The target is a plasmid stabilization protein from Gammaproteobacteria.

Target sequence: MSKVEVTQVAVQSLTMLSRYMAEFISPADALKVVSQLLNLSQQRLSDNPLQFPLCHELERLGVMDYRQITVDKYKILYRYDPSLDTAFITAFMRQKQSAQQLLIDYTLLSR

Starting minibinder: MSEEESEESEELSEEVREKVRKAAKKLRKIVEEYRESKDSDSKAKVALRALEFFLDLLEQGYSIRFVIGLMEIAPDLIAQ

Computed backbone of the complex, before any changes:
Amino acid sequence: MSKVEVTQVAVQSLTMLSRYMAEFISPADALKVVSQLLNLSQQRLSDNPLQFPLCHELERLGVMDYRQITVDKYKILYRYDPSLDTAFITAFMRQKQSAQQLLIDYTLLSR
Amino acid sequence: MSEEESEESEELSEEVREKVRKAAKKLRKIVEEYRESKDSDSKAKVALRALEFFLDLLEQGYSIRFVIGLMEIAPDLIAQ
């Protein structure tokens, strides 16, 4: 089974997503969604980190390093390192958010 | 070499155990407050503290698996 880790950007984006949900939906629903996203990513990525497609938005820009899980109104951006057999979750976001813009905002996209 | 590694390993294990104990104690207090809360505003405030608690653990570098395991102590918070 592959290892699953979160990056600092993933934690920061999850925190921002959580604050948005707690404010505009409810704290209880935000907690439920966070639990769902963490459980889903841990279970599915440890089982098969290659089962999800490349992030289409980034692929169109020539960035082939990231894969995307889409679940309900959310998406999870991650990359898989075969040398470490580890999936690194890079971001949690609402489905309609731009992955490119998020990575720029958190300064992870190295030009 | 063997003795130094054993002492260092034991100290790190004890440090990890203390962190687990402290986290679980904090979470149990939050769960208790949630169960004692009688109106929706109070429950919402406690749910927010629980959310921030779990996010803070991730920021400290705890694994997803560890955080998920702690969430199982708080089914009332998660099941709602």

All structures and binding outcomes here are predictions, with no experimental measurement behind them.

## Mutant 1

S42A+F54Y+L70I+I78S is made on the starting design, the first incumbent, or best design so far. Binder F54 rests on target L31, and I78 on target L31 and S35; S42 and L70 make no steady contact. The predicted change in binding is a large decrease. No reliable pose emerges. Adding hydroxyl groups around the nonpolar L31 may be costly, though no substitution is tested alone.

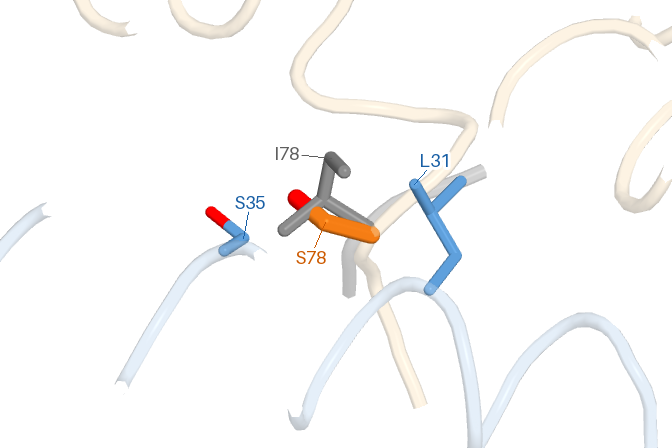
I78S is shown near target L31 and S35, with the old side chain gray, the new one orange and target residues blue. These views use one predicted model apiece and draw its polar contacts as dashes; the description keeps to bonds found in a majority of the models.

## Mutant 2

L51E+L58M+I68V+L77F spans binder helices 2 and 3. L51 meets target S18, L31 and V34; L58 meets target V11 and L38; I68 meets target L38, N39 and Q42; and L77 grazes target L31. Following these substitutions, the binder is expected to bind far less tightly. Its placement becomes uncertain. Glutamate at 51 is a plausible cause, since burying a charge against leucine and valine means shedding water without compensation.

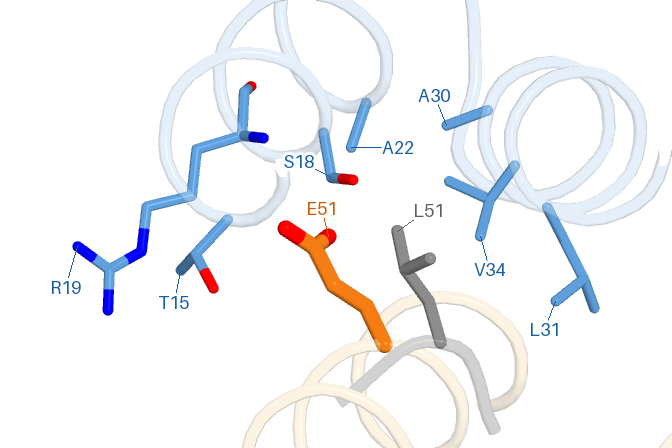
L51E, overlaid on the incumbent's pose, appears with target residues including S18, L31 and V34.

## Mutant 3

L51F+E59K+V67I+I68F again replaces binder L51 and I68, along with E59, which lies against target V11, and V67, which brushes target L38. What this does to modelled binding is weaken it greatly. The complex has no dependable arrangement. Phenylalanine keeps 51 and 68 hydrophobic, but its rigid ring may not fit where aliphatic chains did. The charge reversal at 59 could also contribute.

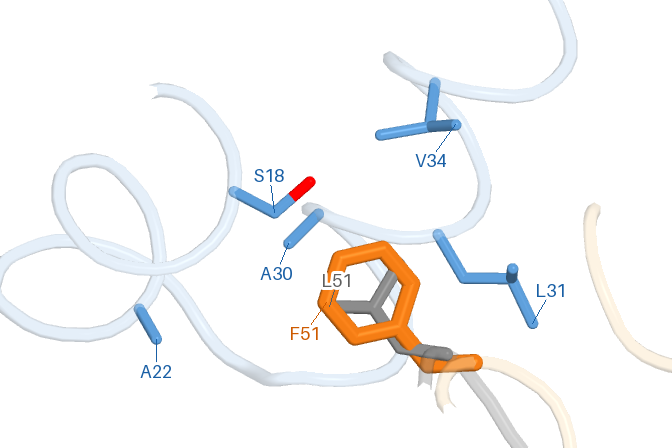
L51F is shown with target S18, A22, A30, L31 and V34.

## Mutant 4

E59F+I78N alters the binder residues touching target V11 and target L31 and S35, respectively. The computed effect on binding is a decrease. F59 still lies on V11, while N78 only skims its partners, and binder I64 picks up target V4 and Q42. The polar amide probably covers L31 less well than isoleucine, a loss the contacts gained elsewhere do not appear to repay.

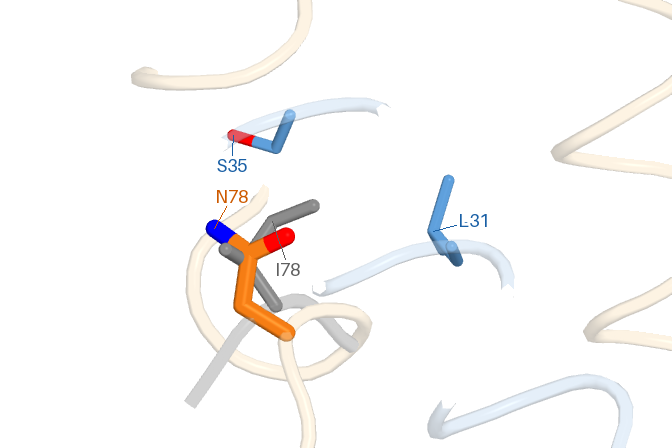
I78N is shown beside target L31 and S35.

## Mutant 5

L58A+I68L changes two binder residues that share target L38, one from helix 2 and one from helix 3. With this pair, the binder is predicted to hold the target much less tightly. No convincing pose remains. Alanine likely leaves a gap over target V11 and L38, and leucine, although the same size as isoleucine, branches differently and may fit less well.

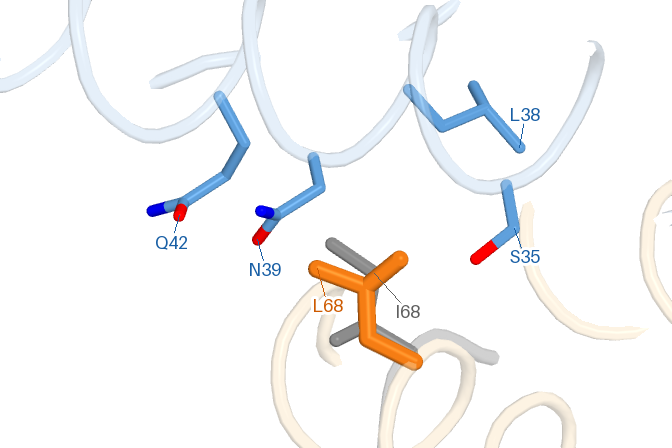
I68L is shown with target S35, L38, N39 and Q42.

## Mutant 6

L51Y+F54Y+I68M+M71I replaces both of binder helix 2's contacts with target L31, together with I68 near target L38 and M71 on target S35. The set is expected to weaken binding sharply. The binder's position is unresolved. The tyrosines may crowd the surface around L31 while bringing in hydroxyls that need partners, but the helix 3 substitutions cannot be excluded.

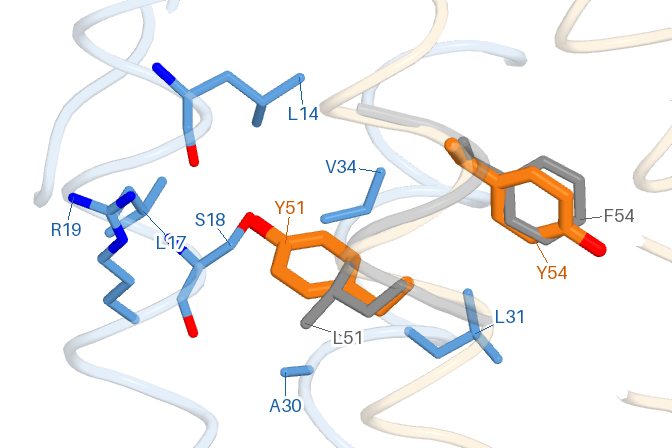
L51Y and F54Y, superimposed on the incumbent's pose, appear with target residues including S18, L31 and V34.

## Mutant 7

In A24L+A44S+L55F+L77A, binder A44 touches target P27, L55 covers target L14 and T15, L77 just reaches target L31, and A24 has no lasting contact. Predicted binding shows a large decrease. S44 keeps P27, L24 and A77 have no steady partners, and F55 extends to target S18 and V34. Elsewhere some contacts form, but binder A47 loses target A28, L51 loses S18 and I68 loses Q42. The larger ring may displace its neighbors, so its wider reach need not mean a better fit.

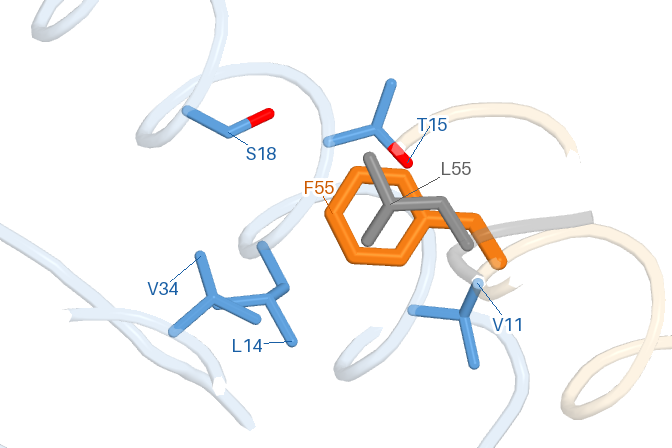
L55F is shown with target V11, L14, T15, S18 and V34.

## Mutant 8

F54A+L55F+L58N+Q80L changes the stretch of binder helix 2 facing target L31, L14, T15, V11 and L38, plus the terminal Q80, which grazes target K32. After these substitutions, the binder should bind far more weakly, by prediction. No trustworthy pose is found. Removing the ring at 54 and putting an amide at 58 probably strips away hydrophobic packing that F55 cannot replace.

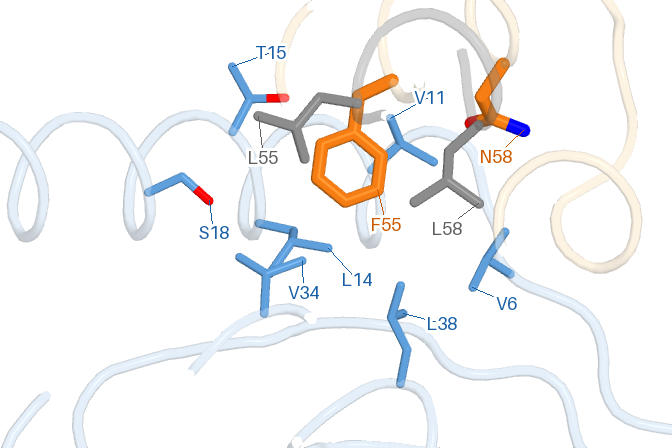
L55F and L58N, placed on the incumbent's pose, appear with target residues including V11, L14, T15 and L38.

## Mutant 9

L51Q+F54V changes two binder residues a helical turn apart, both resting on target L31. What the pair does to computed binding is reduce it greatly. The docking is uncertain. With one side chain made polar and the other shortened, L31 likely loses much of its nonpolar cover.

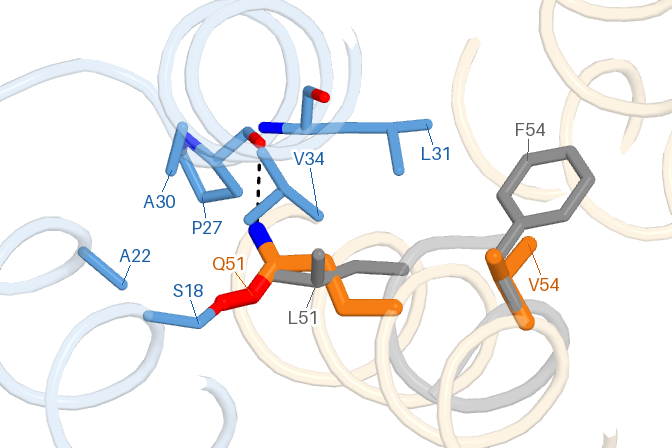
L51Q and F54V are shown with target residues including S18, L31 and V34.

## Mutant 10

L51A+F54V+L58A+M71Q replaces binder side chains lying along target S18, L31, V34, V11, L38 and S35. The modelled result is a large decrease in binding. Again no pose is secure. Positions 51, 54 and 58 stay nonpolar but shrink, suggesting that this face needs volume as well as hydrophobicity, although glutamine at 71 may share the cost.

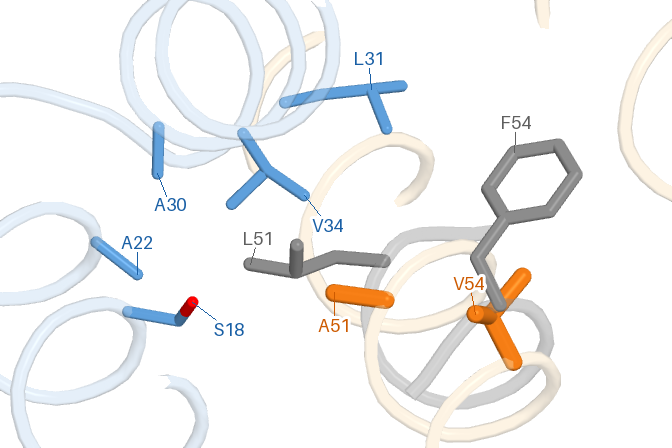
L51A and F54V, laid over the incumbent's pose, appear with target S18, A22, A30, L31 and V34.

## Mutant 11

A44D+A47L replaces two alanines early in binder helix 2. Both touch target P27, and A47 also meets target A28. Following this pair, the binder is predicted to bind more tightly, and the mutant becomes the incumbent. D44 and L47 keep the same partners. Leucine probably covers the proline ring and alanine methyl more fully, while aspartate can remain hydrated at the rim. Their separate contributions are unknown.

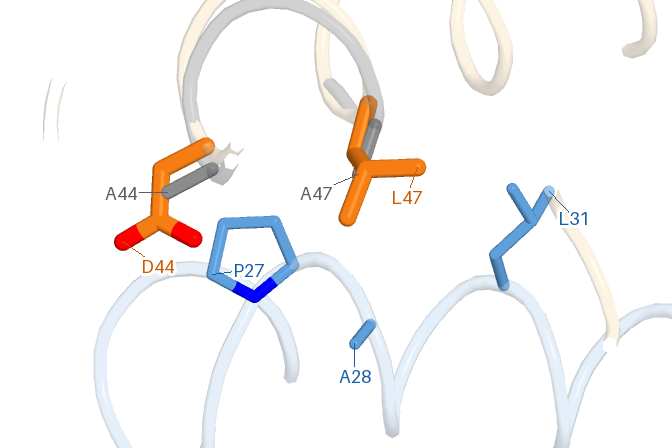
A47L and A44D are shown with target P27, A28 and L31.

## Mutant 12

D44N+L48I, made on the new incumbent, varies two binder residues that touch target P27. What it does to expected binding is leave it about as is, and the incumbent stays. N44 and I48 both still meet P27. Unless the effects cancel, neither the charge at 44 nor the branching at 48 matters much.

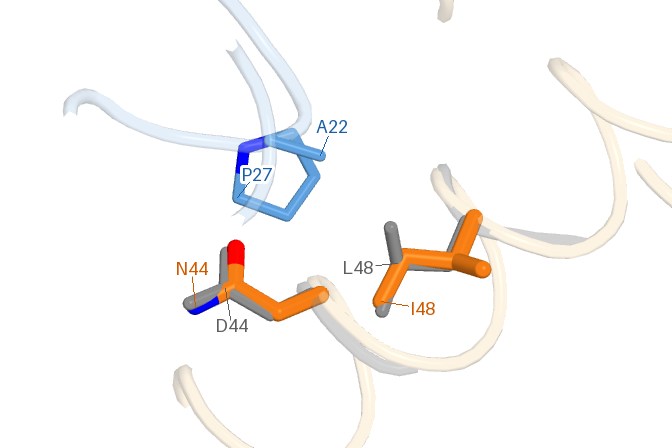
L48I and D44N are shown with target A22 and P27.

## Mutant 13

L47G+L48I+E59R+L77Y acts on binder L47, against target P27 and A28; L48, against P27; E59, now making a backbone hydrogen bond to target Q8; and L77, grazing target L31. The predicted change in binding is a steep decrease. I48 keeps P27 and R59 keeps the hydrogen bond, but G47 hardly reaches P27, Y77 has no steady contact, and binder I78 leaves target S35. Glycine is the likeliest cause, as it removes packing and tends to destabilize helices.

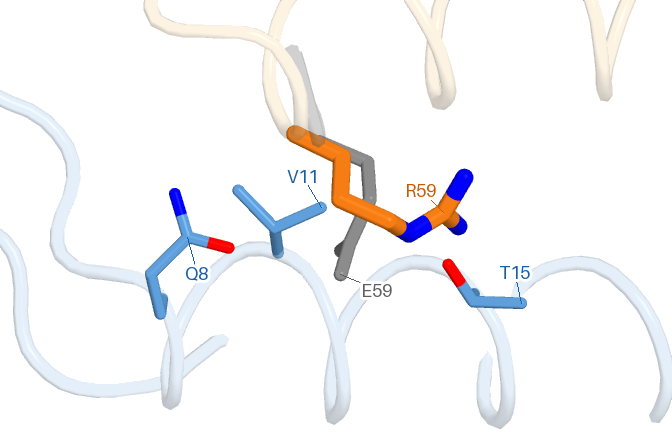
E59R is shown with target Q8, V11 and T15.

## Mutant 14

L51I+V67Y replaces binder L51, on target S18, L31 and V34, and V67, in light contact with target L38. This mutant is expected to bind much less tightly than the incumbent. I51 shifts to target P27, A30 and L31. Y67 lies on target S35 and L38 and hydrogen-bonds to S35, and binder E52 gains a salt bridge with target R19. However, binder I68 loses L38 and M71 loses S35. The tyrosine may wedge its neighbors away, and the new polar bonds seem not to offset the disturbed packing.

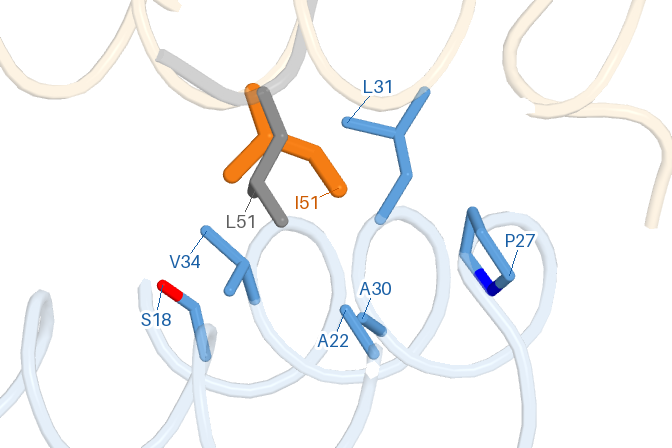
L51I is shown with target residues including S18, P27, A30, L31 and V34.

## Mutant 15

D44I+I78V changes binder residues on target P27 and on target L31 and S35, respectively. What it does to predicted binding is weaken it greatly. I44 still touches P27, but V78 has no steady contact. Binder L51, L58 and I68 also lose target S18, V11 and Q42, respectively. Valine may be too short, or the rim may disfavor isoleucine at 44; the local contacts do not explain such widespread loosening.

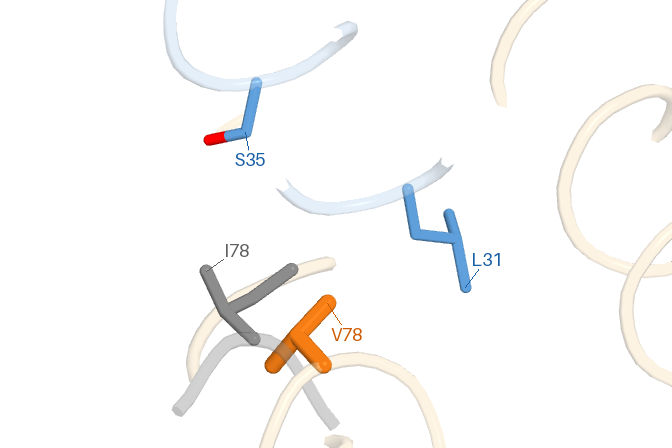
I78V is shown beside target L31 and S35.

## Mutant 16

In V46I+L48E+P75I+A79D, only binder L48 starts with a steady contact, to target P27. The computed change in binding is an increase, and this mutant replaces the incumbent. I46 has no steady partner and E48 keeps P27. I75 now lies on target L31 and K32, and D79 forms a salt bridge with K32. Binder I78 leaves L31 and S35, L51 trades target S18 for A30, and I64 and R65 reach target Q42. Replacing proline may regularize helix 3 while adding nonpolar contact beside a charge pair, though no substitution can be credited alone.

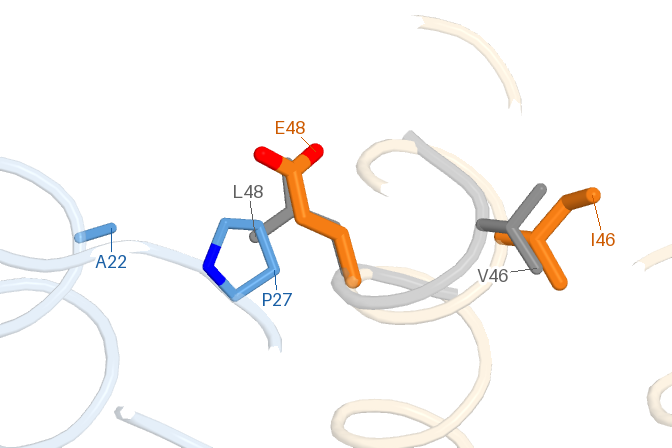
L48E and V46I are shown with target A22 and P27.

## The resulting design

The best design overall carries A44D+V46I+A47L+L48E+P75I+A79D. It has a confidently modelled interface and is predicted to bind far better than the start.

Final sequence: MSEEESEESEELSEEVREKVRKAAKKLRKIVEEYRESKDSDSKDKILERALEFFLDLLEQGYSIRFVIGLMEIAIDLIDQ

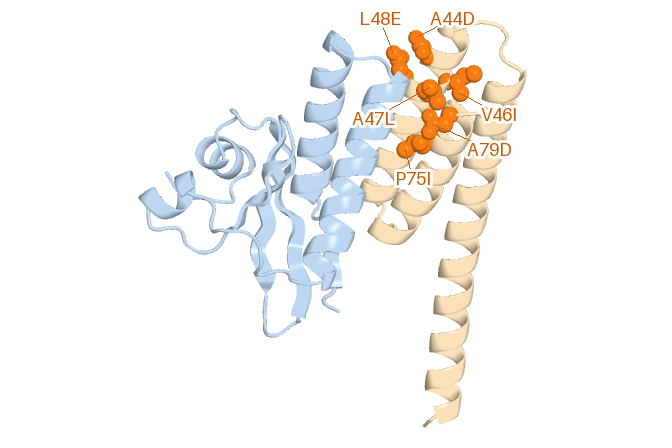
The whole final complex is shown with the target pale blue, the binder pale orange and side chains that differ from the start as orange spheres.

## What the target wants

The predictions favor a hydrophobic face built from binder helices 2 and 3. On helix 2, L51 and F54 cover target L31, L55 covers target L14 and T15, and L58 covers target V11 and L38. On helix 3, I64 and I68 meet target L38 and Q42, while M71 meets target L31, V34 and S35. Every mutant that alters 51, 54, 55, 58, 68, 71 or 78 fares worse, though always with other substitutions present.

Around this core, the predictions favor substantial aliphatic side chains: L47 at target P27 and A28, I75 at target L31 and K32, and I78, which ends up on A28. They also favor an acidic residue at 79, facing K32. Positions 44 and 48 accept polar or acidic side chains beside P27.

The models argue against polar or smaller side chains in the core, glycine at 47, and new aromatic rings at 51, 55, 67 or 68, where added bulk may cost more in fit than it gains in contact.